# Substitutions in a minibinder directed at a putative copine

The target is a putative copine, and the sequence used here may represent just one domain of the protein. The site addressed by the binder combines a short helical stretch with several neighbouring loops.

Target sequence: MGGSSSKQTSPKQSTKSNTSVKTADTRKMIPDNYQTMEELQQGLREAGLESSNLILGIDYTKSNTWTGQRSFGGQCLHTINPQDPTFNPYQKVIDIIGRTLDPFDDDHLIPVYGFGDITTTNKSIFSFLPNDAPCNGFGHVLQRYNEITPSVQMSGPTNFAPLINKTIDIVRKTQAYHILVIIADGQVDNEKATKAAIEQASNYPISIICIGVGDGPFDKMETFDDELGNSKFDNFNFVNFNKVIGPRVENPDIAFAVAALQEVPIQYMCCKKLGYF

Starting binder, 68 residues: SKLTREDVENALEAFESEAKHKFEYIKYVLKEVDGGEAIRIAIVVLNILRESLIELVQTFEKYKKEHQ

Backbone model:
């Protein structure tokens, strides 16, 4: 790949589903041609989103050290370089999602958890702050991410179920609509446990958005919502980060936010209809 | 401060998962990427797996030494 100096100003095809997001093509979703973050936020409101609360899960499994060969110059996907202000994929997702949803969060408190490191493995999670405290705003999330990440000893196996179960516990106490964003590199174990947890989460006002970063493959993450026979609603979406922010995309931050969040207003309204809040 | 049996078993399980994912990733790259670059990436990942195996052996040896 040549280091093209063209600095792609791609045609406006944001949300023309390079991610193959199935739910986007079957519903009245938000438009895909926004030019500013403010326009996108207004579009979410017009589609019915009134409020949401964000929870983040961060994949610290060892596969992050090698799944950036194609997409991140061979660097670990968690690389933080003080000499280079360029965000890694995790920082980028946190920044975009945080900015987009900030006006919808009444208290700006964001619980953040890591999983898949040597202390948690596939069995538990750790909180970014002591005493299970949430971060205060996405800027605080980025600060804590930067502080913790260099000292995390990555491991495995990978299991999203403990994180999803924690999200359910939080939602039980607040009874407010929540969005769980899981940022992961696609190398997943314990698929049956994760599918069961996604199905269980459909009994609560929880949207789950899995963001795949790095090279992939993402076939396992793409199918987590397959064959969930007892789900109360379609509560799960997968987005391939690098497919959405390709070089031909005019405003990649906006395009990514649309791809990640376009099902959220429908899911929010579905939760209201089900009586979950 | 010393390794427990659970620590060693967790290290083994993590290695097995890592190895499985590395082979799946290598197969994926060999399918998706032109031959020379695919082989280069595969070699990088295989070298990482080799280092992980060495680390696993060292963990087992440390446990053995600590429990003599």
């Amino acid at each position: 790949m040549g280091g093209s100096s063209s600095k792609q100003t791609s045609p406006k095809q944001s949300t023309k589903s390079n991610t193959s997001v199935k739910t986007a093509d079957t519903r009245k979703m938000i438009p895909d041609n926004y030019q500013t973050m403010e326009e996108l936020q207004q579009g979410l409101r017009e589609a019915g989103l009134e409020s949401s609360n964000l929870i983040l899960g961060i994949d610290y499994t060892k596969s992050n050290t090698w799944t950036g060969q194609r997409s991140f110059g061979g660097q670990c996907l968690h690389t933080i370089n003080p000499q280079d202000p360029t965000f890694n994929p995790y920082q980028k997702v946190i920044d975009i999602i945080g900015r987009t949803l900030d006006p919808f969060d009444d208290d700006h408190l964001i619980p953040v958890y890591g999983f898949g490191d040597i202390t948690t493995t596939n069995k538990s999670i750790f909180s970014f702050l002591p005493n299970d405290a949430p971060c205060n705003g996405f800027g605080h999330v980025l600060q804590r991410y930067n502080e913790i990440t260099p000292s995390v000893q990555m491991s495995g196996p990978t299991n999203f179920a403990p994180l999803i179960n924690k999200t359910i516990d939080i939602v039980r106490k607040t009874q407010a609509y929540h969005i769980l964003v899981i940022i992961a590199d696609g190398q997943v174990d314990n698929e049956k446990a994760t599918k069961a947890a996604i199905e269980q989460a459909s009994n609560y006002p929880i949207s789950i958005i899995c963001i795949g970063v790095g090279d992939g493959p993402f076939d396992k993450m793409e199918t987590f919502d397959d064959e969930l026979g007892n789900s109360k609603f379609d509560n799960f979406n997968f987005v391939n980060f690098n497919k959405v922010i390709g070089p031909r995309v005019e405003n990649p931050d906006i395009a990514f936010a649309v791809a990640a969040l376009q099902e959220v207003p429908i899911q929010y309204m579905c939760c209201k209809k089900l009586g979950y809040f | 401060s010393k390794l427990t049996r659970e620590d060693v078993e967790n290290a083994l399980e993590a290695f097995e998962s890592e190895a499985k994912h590395k082979f799946e990733y290598i197969k994926y790259v060999l399918k998706e990427v032109d031959g020379g670059e695919a082989i280069r990436i595969a070699i990088v990942v295989l070298n990482i797996l080799r280092e992980s195996l060495i680390e696993l052996v060292q963990t087992f040896e440390k446990y053995k030494k600590e429990h003599q």

Every structure and change in binding described here is a computer prediction, with none measured in the laboratory.

On the target, K62, T65, W66 and T67 lie in the helical stretch, followed by Q69 and R70 in a loop. Other loops contribute K123, S155 to T158, Q187 to D189 and D215 to P217, with K220 in a nearby helix. The starting binder lays helix 1 across these loops and W66, while helix 2 runs past K62, W66 and Q69. Substitutions are always in the binder, and each mutant is compared with the incumbent, the best design up to that point.

## The surface around target W66 and Q69

I41N, in helix 2, is predicted to weaken binding. The isoleucine packs against target Q69, whereas the asparagine only grazes Q69 and R70. Binder E37 gains a salt bridge to target R70, but binder Y25 loses its packing on target T67 and binder Y28 its hydrogen bond to the backbone of target D215. A nonpolar side chain here probably helps seat the neighbouring helix as well as its own. The starting design remains the incumbent.

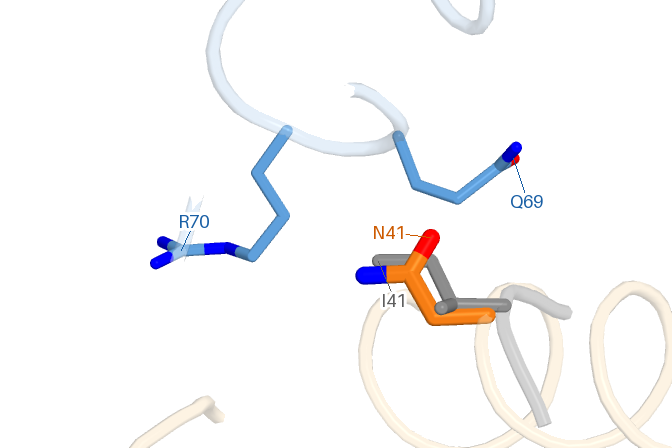
The I41N substitution beside target Q69 and R70, with the old side chain in gray, the new one in orange and target residues in blue. Only one of the repeated predictions is pictured each time, with dashes for its possible hydrogen bonds; the text follows the consensus of the predictions, so the two can differ.

Y25N, in helix 1, produces a large predicted loss. The tyrosine lies against target W66, T67 and D215 and hydrogen bonds to D215, combining a broad ring with a polar tip. The mutant cannot be placed on the target with confidence, so its contacts are unknown. Asparagine is presumably too short to fill the same space and reach the same partner. Y25 is retained.

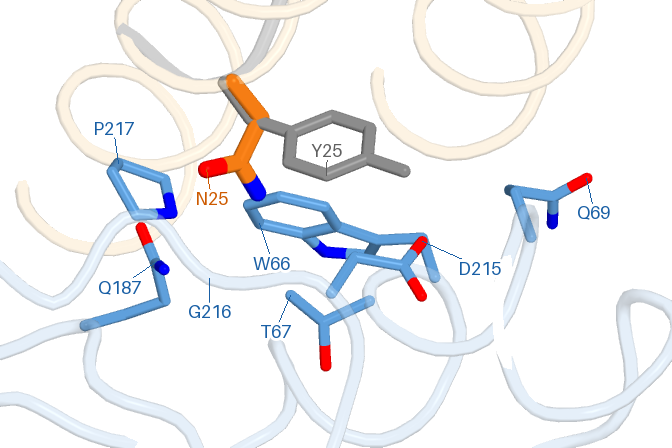
Y25N, laid onto the earlier design's pose, among target W66, T67, D215 and neighbouring residues.

I48D, in helix 2, comes out ahead in the prediction. The isoleucine makes only marginal contact with target W66, and the aspartate is similarly loose against T65 and W66. Elsewhere, binder H21 gains a hydrogen bond to the backbone of target V188. A small shift in pose may be responsible, but the contacts at position 48 do not explain the gain. This mutant becomes the incumbent.

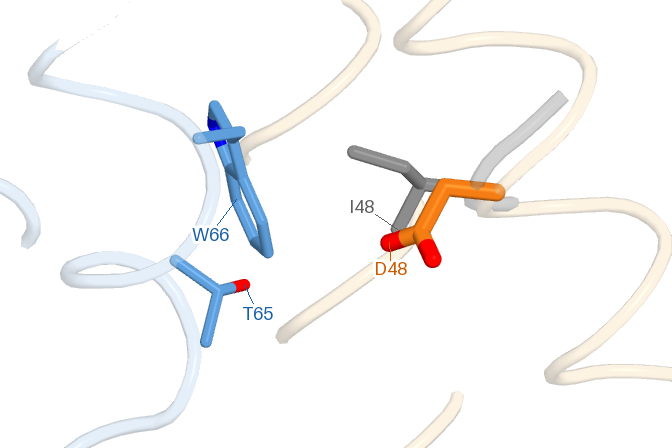
The I48D substitution next to target T65 and W66.

## Helix 1 against the target's Q187 and D215 loops

H21K leaves predicted binding about the same. The histidine packs on target W66, Q187 and V188, with hydrogen bonds to D189 and the V188 backbone. Lysine keeps the W66 contact, hydrogen bonds to T158 and the Q187 backbone, and forms a salt bridge with D189. Binder E6 also gains a salt bridge to target K123, while binder E24 loses one to target K220. These exchanges appear to cancel, suggesting that either hydrogen bond donor suits this polar patch. The incumbent keeps H21.

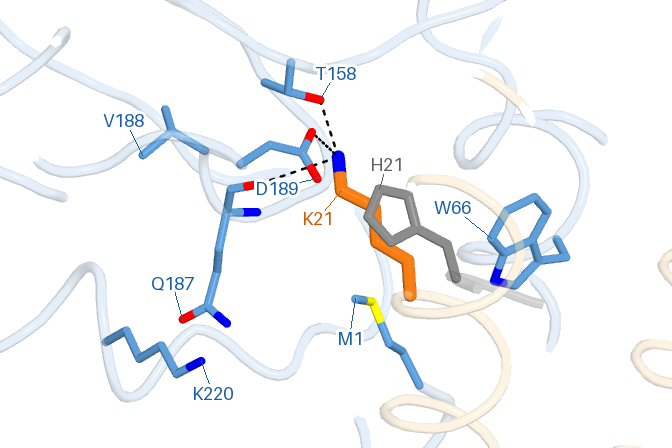
H21K with target W66, T158, Q187, V188 and D189 among the surrounding residues.

Y28M is predicted to strengthen binding. The tyrosine hydrogen bonds to the backbone of target D215 and rests on G216 and P217; methionine gives up that bond and packs along all three. New hydrogen bonds run from the backbone of binder H21 and from binder E24 to target Q187, and from binder Y25 to the backbone of target W66, although binder A14 loosens against target G156. The flexible, nonpolar side chain may follow the glycine-proline loop better than a rigid ring, letting the middle of helix 1 settle. M28 is carried forward.

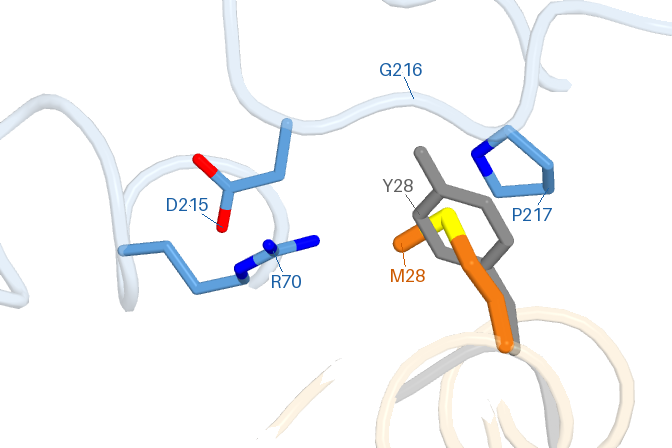
Y28M beside target D215, G216 and P217, with R70 also drawn.

## The flanks at target Q69 and G156

V44I, in helix 2, makes no appreciable difference to the prediction. Both valine and isoleucine merely brush target Q69, so the extra carbon creates no substantial contact. The incumbent is unchanged.

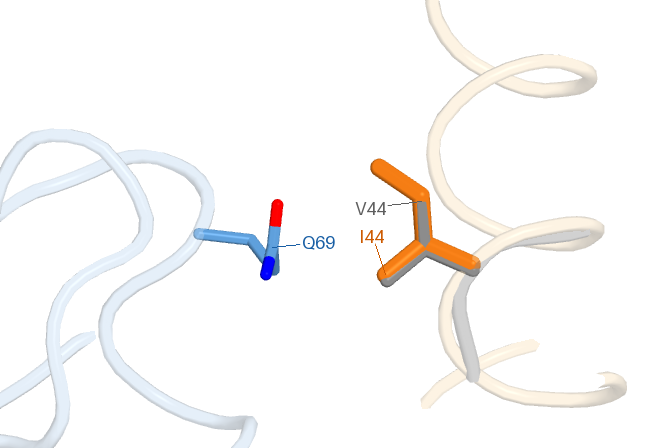
The V44I substitution near target Q69.

A14P, in helix 1, is inferior by the score. Proline, like alanine, sits only lightly against target S155, G156 and P157, but binder N10, a turn away, loses its hydrogen bond to target K123. Proline lacks the backbone NH used for helical hydrogen bonding and may disturb the placement of this end of the helix. A14 stays.

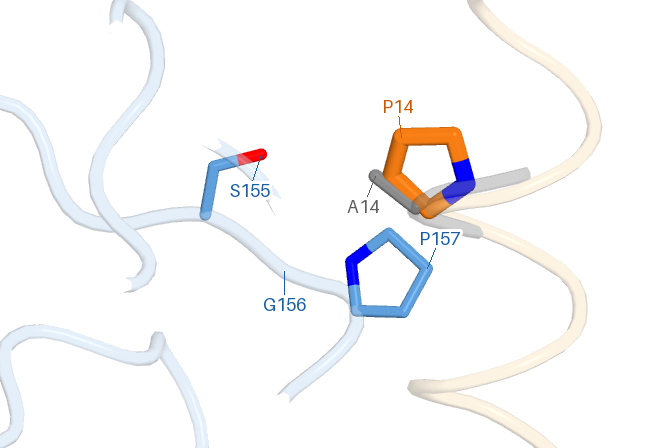
A14P facing target S155, G156 and P157.

The mutant A14Y/K22Y/V29Q/V33K comes out behind in the prediction. In helix 1, Y14 replaces alanine's light contact with packing on target G156 and P157 and a hydrogen bond to the S155 backbone. Y22 packs on target W66, as the lysine does, and adds a hydrogen bond to it. Q29 packs on and hydrogen bonds to target R70, which the valine only skims. In the binder's loop, V33 packs on target R70, whereas K33 finds no stable partner, perhaps because the two positive charges repel.

Elsewhere in this mutant, binder D34 and I41 gain contacts with target R70, and binder H21 packs on target D189. However, binder N10, E13 and E18 lose their contacts with target K123, P157 and K62, respectively. The new interactions may come at the expense of the fit along early helix 1, though no single substitution can be blamed. None is kept.

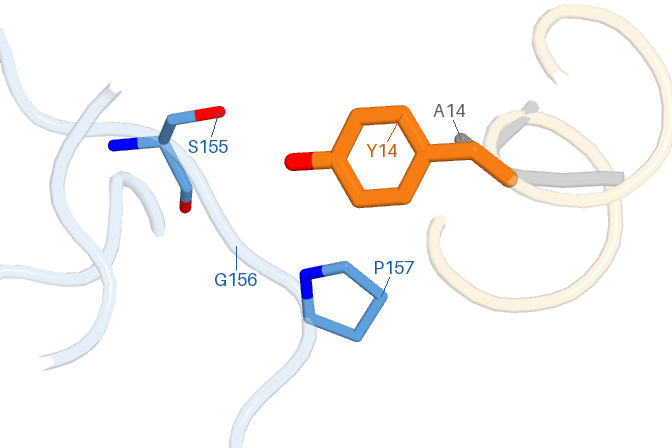
A14Y near target S155, G156 and P157, with the old binder laid onto the new pose.

V44F is level with the incumbent by the score. Phenylalanine reaches far enough to pack on target Q69, which valine hardly meets, yet the added contact brings no predicted benefit. Together with V44I, this suggests that position 44 tolerates nonpolar side chains of varied size. Valine remains.

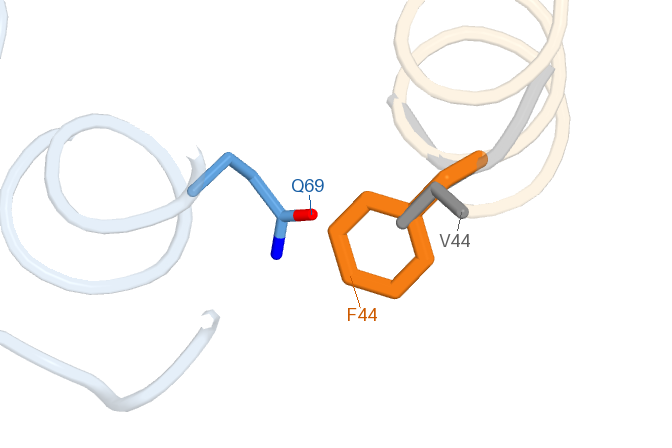
The V44F substitution against target Q69.

A14M is predicted to diminish binding. Methionine packs on target G156 and P157 more fully than alanine, but binder N10 again loses its hydrogen bond to target K123. Binder K20 also loses a salt bridge to target D189, and the backbone of binder H21 a hydrogen bond to target Q187. All three replacements of A14 coincide with loss of the N10 bond, which suggests that a small, helix-favouring residue best preserves the alignment here. The incumbent stands.

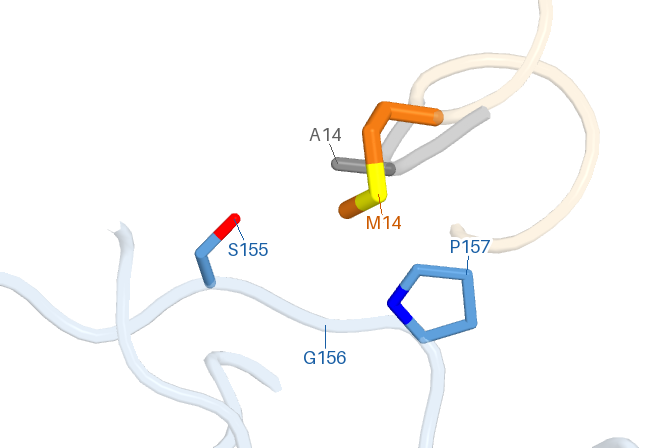
A14M alongside target S155, G156 and P157.

## The target's W66 helix and R70

K22A/E32D/D48I/K64I yields a predicted gain. In helix 1, A22 still packs on target W66 despite its shorter side chain, while D32 falls short of the salt bridge that E32 makes with target R70. In helix 2, the restored I48 now packs on target T65 and W66, where the aspartate scarcely makes contact. Position 64 has no lasting contact with the target as either lysine or isoleucine. Binder V44 and V45 gain packing on target Q69 and W66, respectively, while binder E18 loses a salt bridge and binder S52 a hydrogen bond, both to target K62.

One interpretation is that removing the long lysine at position 22 lets the nonpolar face of helix 2 close around target W66. That would explain why I48 packs here although it is loose in the starting design, where aspartate is preferred. The individual contributions are not separated, and all four substitutions pass into the new incumbent.

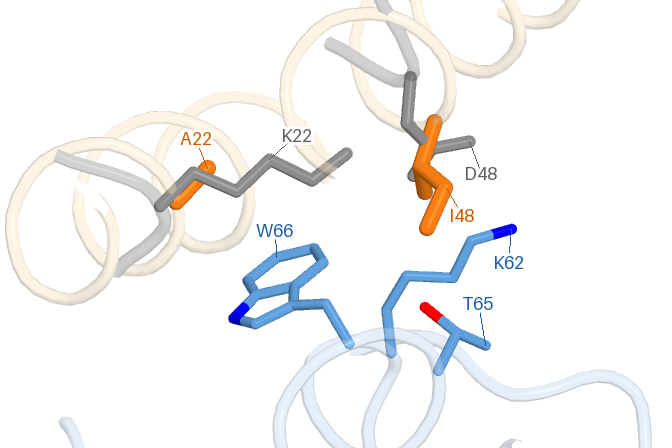
D48I and K22A around target K62, T65 and W66.

D32E has no clear effect on predicted binding. The longer glutamate restores the salt bridge to target R70, which aspartate barely reaches. This ion pair therefore seems to contribute little, perhaps because water competes for both charges, and E32D is unlikely to account for the preceding gain. D32 is retained.

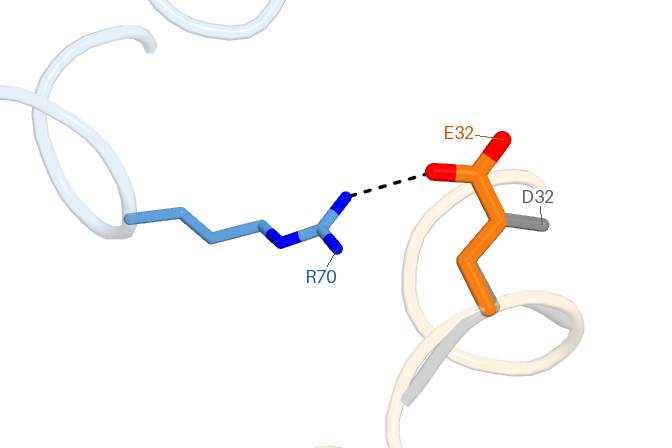
The D32E substitution beside target R70.

## The N-terminal stretch of helix 1

E13D is essentially neutral in the prediction. Glutamate packs on target P157, whereas the shorter aspartate only just contacts it, and binder E6 gains a salt bridge to target K123. Either the two changes offset each other or neither carries much weight. The incumbent keeps E13.

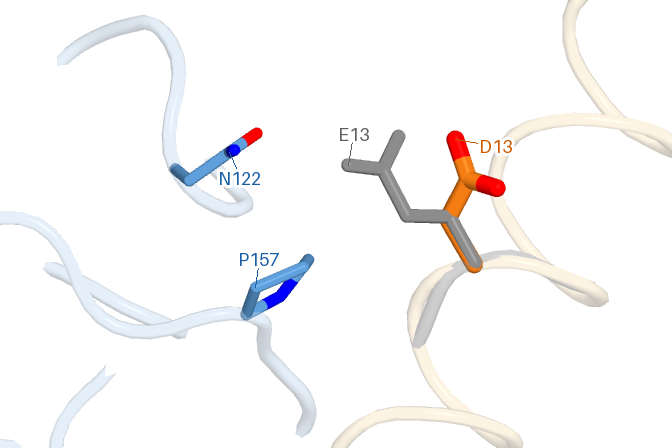
E13D near target P157 and N122.

N10Q scores on a par with the incumbent. Glutamine preserves the asparagine's hydrogen bond to target K123 and adds packing on T121. Either amide apparently serves as a partner for the lysine, with no benefit from the extra reach. N10 stays.

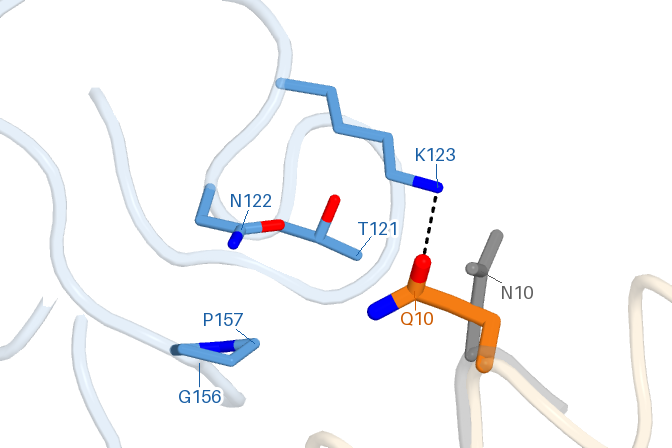
N10Q with target T121, K123 and neighbouring loop residues.

## The resulting interface

The best design overall differs from the start by K22A/Y28M/E32D/K64I, with position 48 back at isoleucine. It is far superior to the starting design by the score, and its interface is predicted with confidence.

Final binder: SKLTREDVENALEAFESEAKHAFEYIKMVLKDVDGGEAIRIAIVVLNILRESLIELVQTFEKYIKEHQ

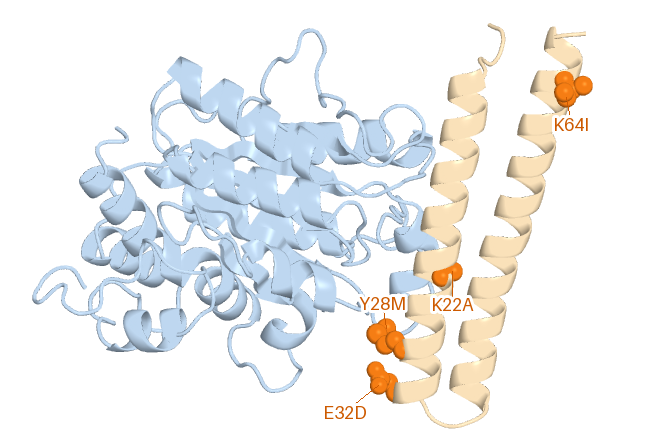
The whole final complex, with the target in pale blue, the binder in pale orange and side chains that differ from the start as orange spheres.

The predictions favor a binder anchored by Y25, whose ring meets target W66 and T67 and whose hydroxyl can bond to D215. Next to it, they prefer methionine to tyrosine at binder position 28, against target D215 to P217. Binder position 21 accepts histidine or lysine as a donor to target Q187 to D189, within a polar network that includes binder S17, K20 and E24. Nonpolar I41 is favored against target Q69. Binder A22, V45 and I48 form a nonpolar cluster around target W66, although A22 and I48 are supported only as part of a combined mutant.

At the edges, the predictions favor alanine at binder position 14, opposite target G156, and accept either amide at position 10 for target K123. They are indifferent between aspartate and glutamate at binder positions 13 and 32, and among the nonpolar residues tried at 44. They argue against asparagine at binder positions 25 and 41, against proline or bulk at 14, and against adding local contacts at the cost of the fit along the rest of helix 1.